The target is a DUF3617 family protein from Rhodanobacteraceae.

Target sequence: MVRTTLAVLLLTASASAFAADTPANRYVDATDWPASEAGMDRFFEAEARLNVGFDKVCGDTFCEGDYSNLRPMQLRCSVDSTKGTLKQCLWTFAGSHASVNPKSGAVQVTAKTFKCKLLLAKDTPIEKFYELTSGEDPLHAKLPMANVSVYDGLPGCLN

Starting binder sequence: MLDKLTRMQKFKILHYLYSRRFPKVFIKSSEFSDDEIEFLIRFFMNGGLDDFDEEWLEDFLESL

Structure prediction before any mutation:
């Protein structure tokens, strides 16, 4: 009096597994496109190169004012996985400023974050973005299919 | 909990923690063992100069 059914029908004619796994979502993080260590490292290298570019300019521009300790925190990009194109990139910065009220003697501290959009052309191929960040001057080179650079998006955001 | 994360998830945490101090330096994931990644995450979280705590880590993981 045991209903034990072991009917495992194994279809050995399964389709070959060359289908690249389709992402569950249309838009994915650039560190996951492709979802591999090589894809992740490629994005992190691009970020580091932009951070080098920022360091070269900040002392003469964005870091002369109240936020002299302004630092890049993170670059984050979304990818349209169906096209291999960037949908949006935000480059986050943080800084702080302290001052003394000359009448009260109070020390005031402002800590601020800045979320700067890169001025990407619609459907910018991520491969062209990586060509730009691999170049000699990634901050000032023109973005793919555009007449503006990554730098051009910073003054309106960081000032 | 680091013991429940994939190697890639752990390296993303390490990259963020590392890049706060050394934003100009690229670290390549293949050059680190799993043990080194975990050690460096704990090093930056315990002796770091930033506000990295368990609540921050939970928020960061939700963003992945």
């Amino acid at each position: 009096m045991v209903r034990t059914t072991l009917a495992v029908l194994l279809l050995t004619a399964s389709a070959s597994a060359f289908a690249a796994d389709t992402p569950a979502n249309r838009y994915v993080d650039a560190t996951d496109w492709p979802a591999s260590e090589a894809g992740m490292d490629r994005f992190f290298e691009a970020e580091a190169r932009l951070n080098v570019g920022f360091d070269k300019v900040c002392g003469d521009t964005f870091c002369e004012g109240d936020y002299s300790n302004l630092r890049p925190m993170q670059l984050r990009c979304s990818v349209d996985s169906t096209k291999g194109t960037l949908k949006q990139c935000l480059w986050t910065f943080a800084g702080s400023h302290a001052s003394v009220n000359p009448k009260s003697g109070a020390v005031q501290v402002t800590a601020k974050t800045f979320k700067c959009k890169l001025l990407l052309a619609k459907d910018t191929p991520i491969e062209k973005f990586y060509e730009l960040t691999s170049g000699e001057d990634p901050l000032h080179a023109k973005l793919p299919m555009a007449n503006v650079s990554v730098y051009d998006g910073l003054p309106g955001c960081l000032n | 909990m680091l013991d429940k994360l994939t190697r890639m998830q752990k390296f993303k945490i390490l990259h963020y923690l590392y890049s706060r101090r050394f934003p100009k330096v690229f670290i390549k994931s293949s050059e680190f063992s799993d043990d080194e990644i975990e050690f460096l995450i704990r090093f930056f979280m315990n002796g770091g100069l930033d506000d990295f705590d368990e609540e921050w880590l939970e928020d960061f993981l939700e963003s992945l």

All structures and effects on binding here are computed predictions, not measurements.

## Step 1: K28L/S29F

The K28L/S29F variant is predicted to bind far less tightly than its parent, the starting design. In the parent's loop, K28 only grazes target D41, while S29 hydrogen-bonds to target E37 and D41. The variant has no reliable pose. Losing the serine hydroxyl beside two carboxylates is a plausible cause, though the changes are not separated.

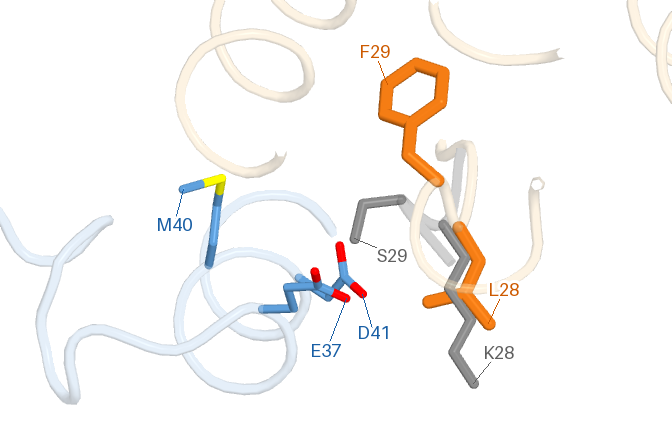
S29F and K28L near target E37, M40 and D41, with old side chains gray, new ones orange and target residues blue. Throughout, dashed lines are the polar contacts of just the one model drawn; the description keeps to bonds found in a majority of the models.

## Step 2: F11H/S63D

Carrying F11H/S63D, the binder is predicted to be severely impaired. F11, in helix 1, rests against target M40 and F44, and S63, in helix 3, makes a backbone hydrogen bond to target R76. No dependable pose emerges afterward. Histidine may be too polar for that hydrophobic patch, but S63D could also contribute.

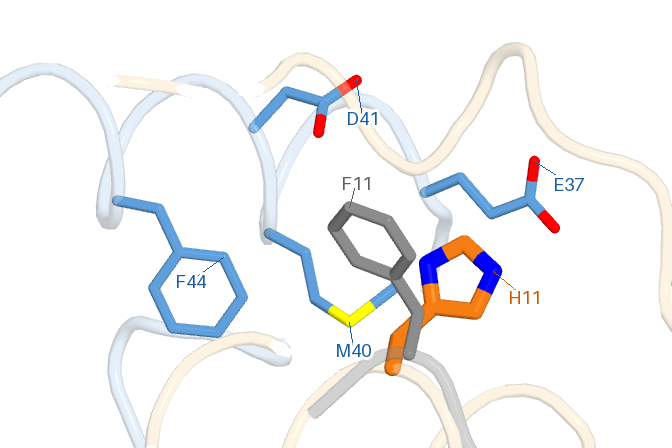
F11H beside target E37, M40, D41 and F44.

## Step 3: F11Y/F26W

Calculations indicate that F11Y/F26W disfavors complex formation. Y11 keeps the contacts with target M40 and F44. In the loop, F26 lies against target D41, F44 and E45, whereas the bulkier W26 meets E45 and A48. Binder H15 and Y16 lose their contacts with target E47 and Q74, suggesting that the larger rings disturb the fit.

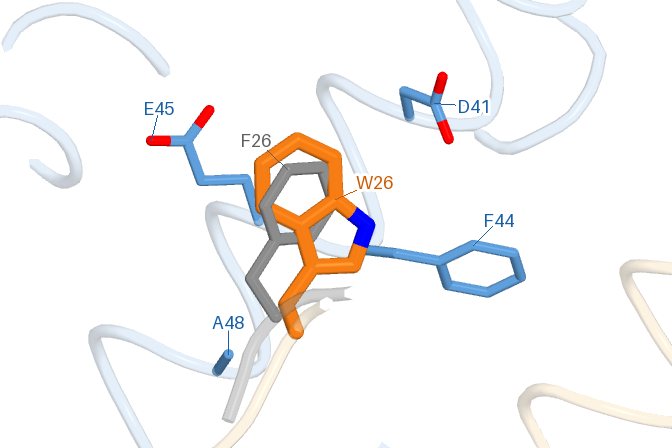
F26W beside target D41, F44, E45 and A48.

## Step 4: F26N/W56F

The F26N/W56F variant is expected to bind much more tightly than the parent. N26 hydrogen-bonds to target E45 and touches A48, putting an amide where a nonpolar ring met acidic residues. In helix 3, W56 had no stable contact, but F56 reaches target Q74, and binder F52 now packs against target M73 and A94.

The smaller ring may let helix 3 settle onto the target's strands, although neither change can be credited alone. Binder H15 and P23 give up hydrogen bonds to target E47 and N51. This variant becomes the parent.

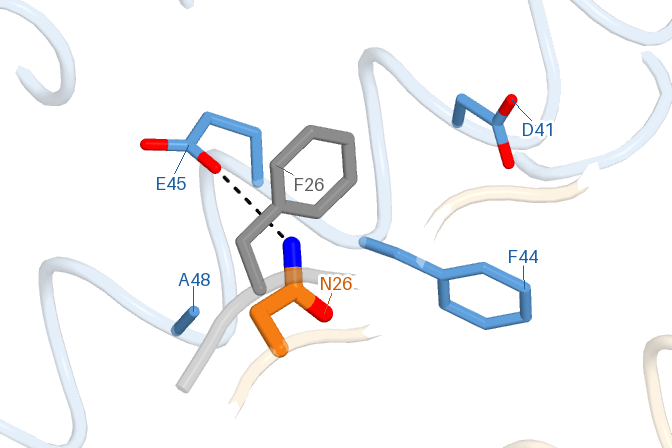
F26N beside target D41, F44, E45 and A48.

## Step 5: Y16R

With Y16R, predicted binding is greatly weakened. Y16, in helix 1, leans on target Q74, whereas arginine brings a positive charge close to target R76. Binder F52 also loses target M73, A94 and T113, so repulsion may unseat the neighboring packing.

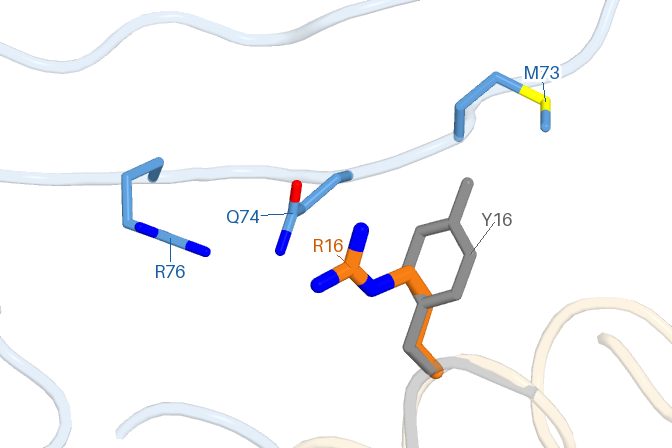
Y16R beside target M73, Q74 and R76.

## Step 6: E31D/F52E

Calculations indicate that E31D/F52E strongly disfavors the complex. Binder loop position 31 makes no lasting contact either way. F52 covers target M73, A94 and T113, but E52 only brushes M73, and binder Y16 and F56 lose target Q74. A carboxylate on this largely nonpolar surface is the likelier cause.

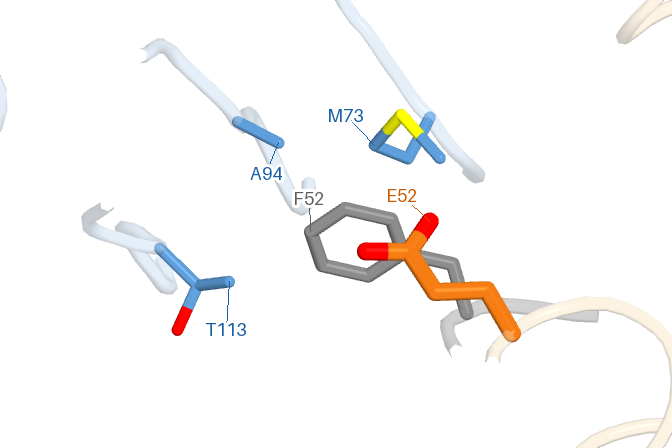
F52E beside target M73, A94 and T113.

## Step 7: R21L/F56E

The R21L/F56E variant is expected to bind far more weakly than the parent. R21, in helix 1, has no consistent target contact, while F56 sits against target Q74. The variant cannot be placed with confidence. Losing that ring is the simpler explanation, though R21L may matter too.

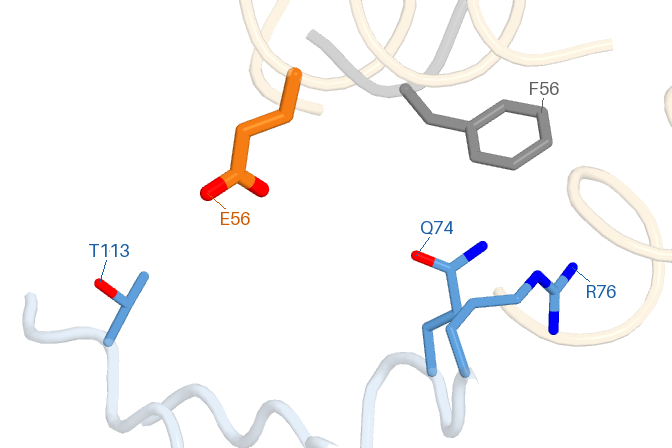
F56E, laid onto the parent's pose, beside target Q74, R76 and T113.

## Step 8: R7K

Carrying R7K, the binder is impaired in predicted binding. R7, in helix 1, both packs against target E37 and forms a salt bridge with it. Lysine keeps only the bridge. Binder K28 gains contact with target D41, but binder S29 loses its hydrogen bond to E37. Arginine's broad guanidinium group seems to offer more than charge.

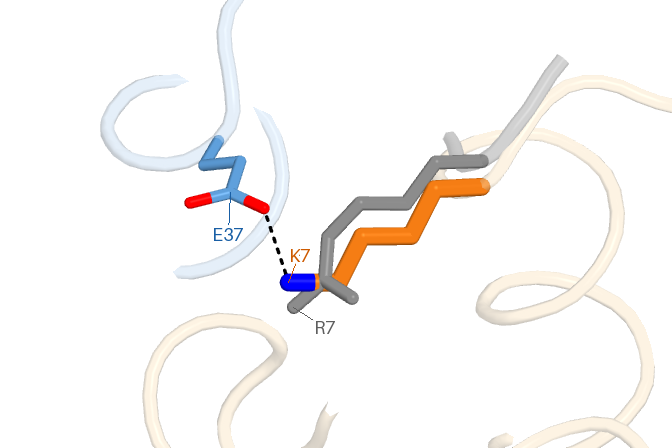
R7K beside target E37.

## Step 9: F11K/N26A

Calculations weigh heavily against complex formation with F11K/N26A. K11 keeps target M40 and forms salt bridges with target E37 and D41, but leaves F44. A26 touches target F44 instead of E45 and A48, and binder S29 loses hydrogen bonds. The new charge pairs apparently cannot repay these combined losses.

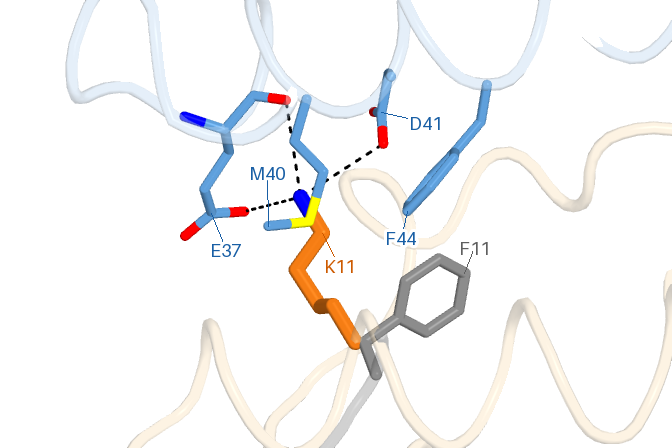
F11K beside target E37, M40, D41 and F44.

## Step 10: S29T

Taken alone, S29T is predicted to tighten binding. Threonine keeps serine's hydrogen bonds to target E37 and D41, including the backbone bond, and adds packing against both. Its extra methyl group probably improves the fit while leaving the hydroxyl available. Although the salt bridge from binder K24 to target D55 disappears, this variant becomes the parent.

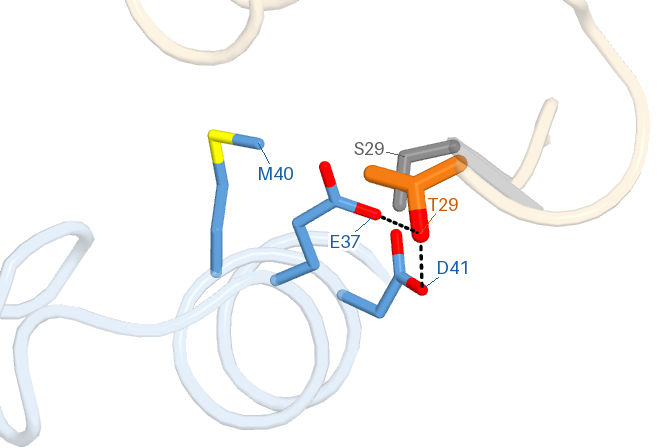
S29T beside target E37, M40 and D41.

## Step 11: R20H

With R20H, predicted binding is essentially unchanged. R20, in helix 1, touches target M73 and lies near the like-charged target R71. Histidine keeps M73 and hydrogen-bonds to R71. This looks like better chemistry, and the contacts do not explain why it brings no gain. The parent keeps R20.

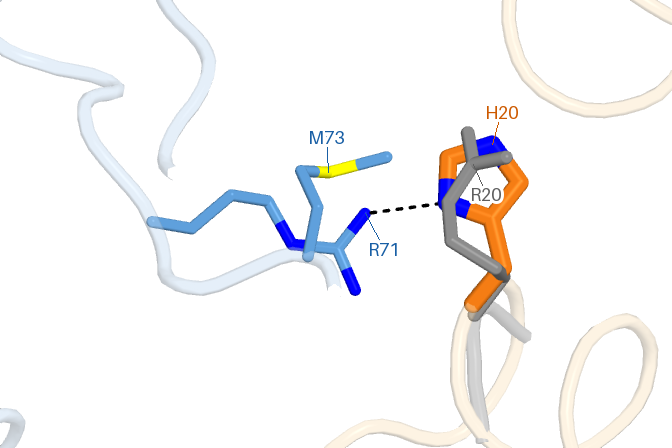
R20H beside target R71 and M73.

## Step 12: R7M

Calculations indicate that R7M strongly disfavors binding. Methionine cannot reproduce arginine's salt bridge with target E37, and no convincing pose remains. Lysine cost less on the previous parent, which suggests that positive charge is the main requirement here and shape the second.

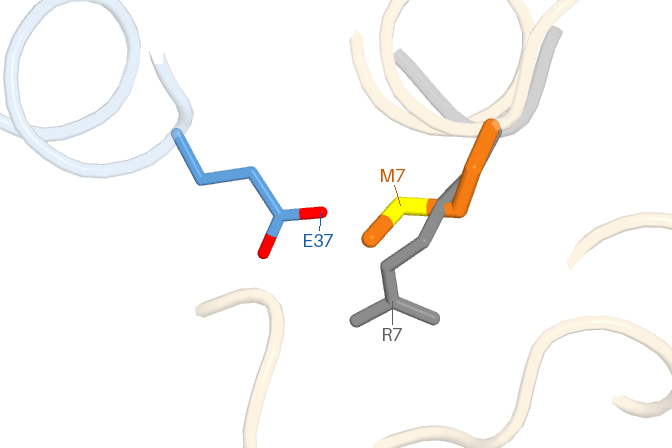
R7M, laid onto the parent's pose, beside target E37.

## Step 13: F11Y

On its own, F11Y is expected to loosen binding greatly. Tyrosine retains target M40 and F44 and adds a hydrogen bond to target D41, but the binder shifts. Binder N26 loses target E45 and A48, while the starting design's bonds from H15 and P23 return. Accommodating one hydroxyl seems to cost the better overall placement.

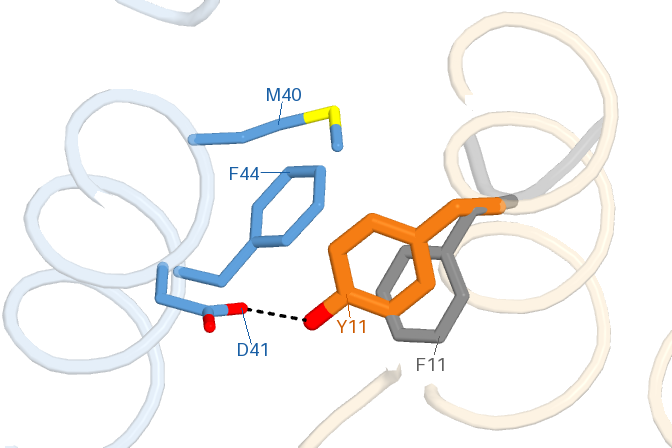
F11Y beside target M40, D41 and F44.

## Step 14: Y16W/R20W

Carrying Y16W/R20W, the binder is predicted to be much weaker. The parent's Y16 and R20 pack against target Q74 and M73, but the tryptophans only skim this surface. Binder F56 trades Q74 for M73, and binder T29 loses its hydrogen bond to target E37. Two large rings a helical turn apart may be too much to fit.

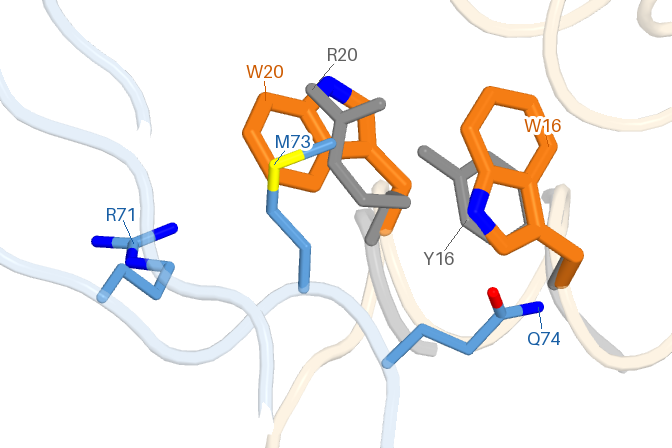
R20W and Y16W beside target R71, M73 and Q74.

## Step 15: Y16R/K28H

Calculations indicate that Y16R/K28H sharply disfavors the complex, leaving no reliable pose. In the parent, Y16 rests on target Q74 and K28 merely grazes target D41 and E45. Y16R was very costly alone in step 5, so it could account for this result, and the effect of K28H stays unknown.

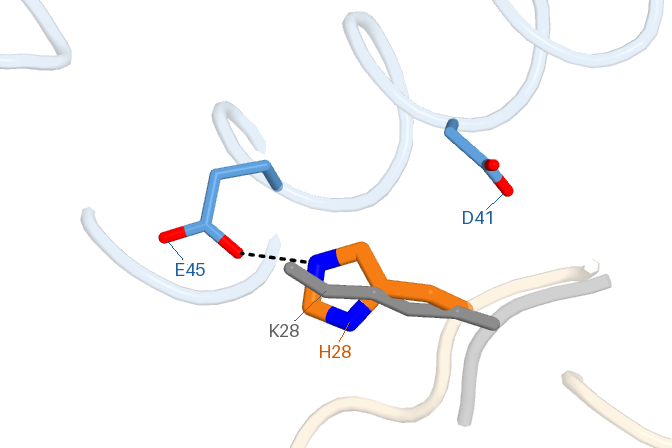
K28H beside target D41 and E45.

## Step 16: F52Q

The F52Q variant is predicted to bind less tightly than the parent. Glutamine holds on to target M73 but loses the ring's contacts with A94 and T113. As with glutamate in step 6, a polar side chain seems to cover this patch poorly.

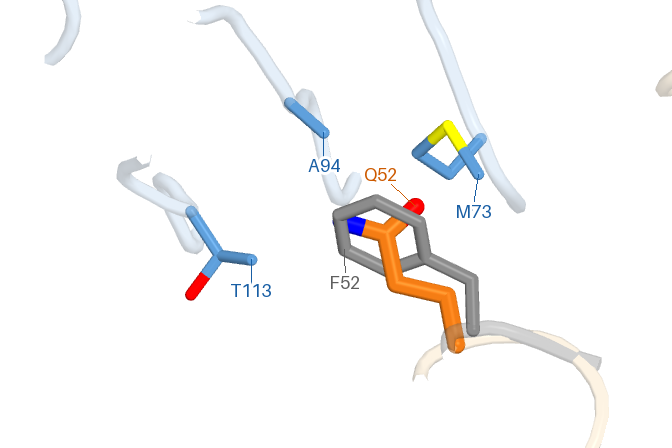
F52Q beside target M73, A94 and T113.

## Step 17: K12R

With K12R, the binder is impaired in predicted binding. K12, in helix 1, forms a salt bridge with target D32 and lies against target M40. Arginine instead pairs with target D29, hydrogen-bonds to target T31 and approaches the positive target R76. Binder K24 regains target D55, yet the exchange is unfavorable, perhaps through lost packing and added repulsion.

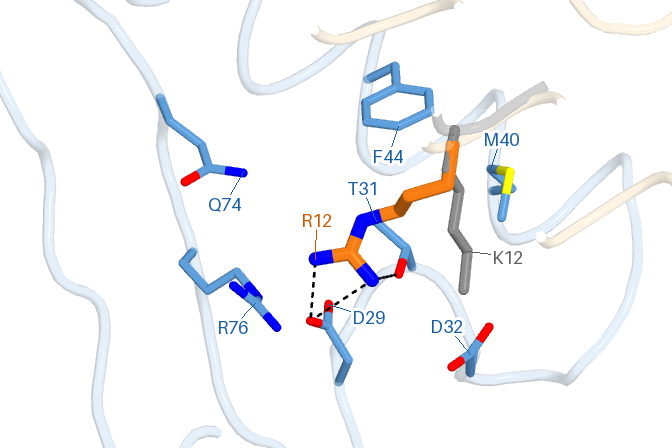
K12R beside target D29, T31, D32, M40 and R76.

## Step 18: F11M

Calculations indicate that F11M strongly disfavors complex formation. Methionine touches target E37 and M40 but loses F44. The pose shifts, and binder M8, N26 and T29 each lose a contact. Hydrophobicity alone appears insufficient here without phenylalanine's flat ring.

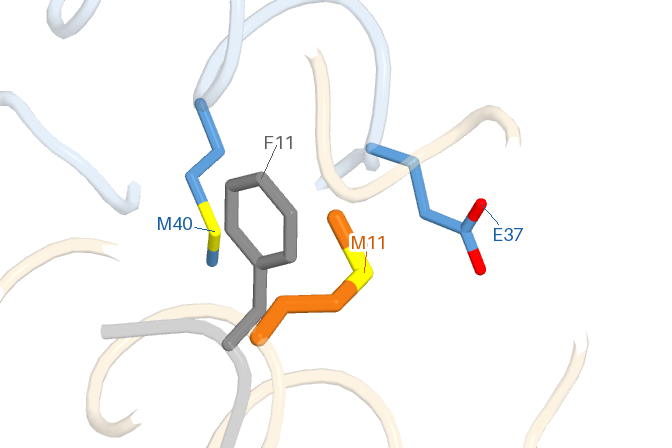
F11M beside target E37 and M40, with the parent laid onto the new pose.

## What the target wants

The best design comes from step 10 and carries F26N/S29T/W56F. It has a confidently modelled interface and is predicted to bind far better than the starting design.

Final binder sequence: MLDKLTRMQKFKILHYLYSRRFPKVNIKTSEFSDDEIEFLIRFFMNGGLDDFDEEFLEDFLESL

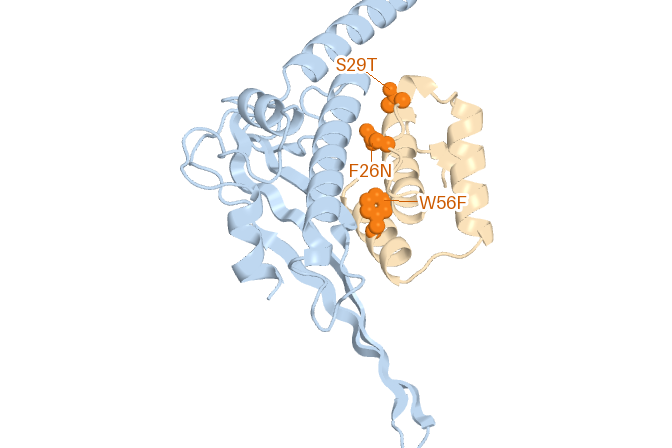
The final complex, with the target pale blue, the binder pale orange and the changed side chains as orange spheres.

On binder helix 1, the predictions favor phenylalanine at 11 against target M40 and F44, flanked by M8 and H15. They favor arginine at 7 for target E37 but lysine at 12 for target D32, so the two basic residues are not interchangeable.

In the binder's loop, they favor small polar side chains facing the target's acids: threonine at 29 for E37 and D41, and asparagine at 26 for E45. Against the target's strands, they favor F52 on M73, A94 and T113, with Y16 and F56 on Q74. The gains from N26 and F56 are seen only together. Binder position 20 accepts arginine or histidine.

The predictions argue against replacing F11, removing the charge at 7, putting polar groups at 52, bringing arginine near target R76, or crowding 16 and 20 with tryptophans. An added hydrogen bond or salt bridge is not expected to help when it displaces the surrounding packing.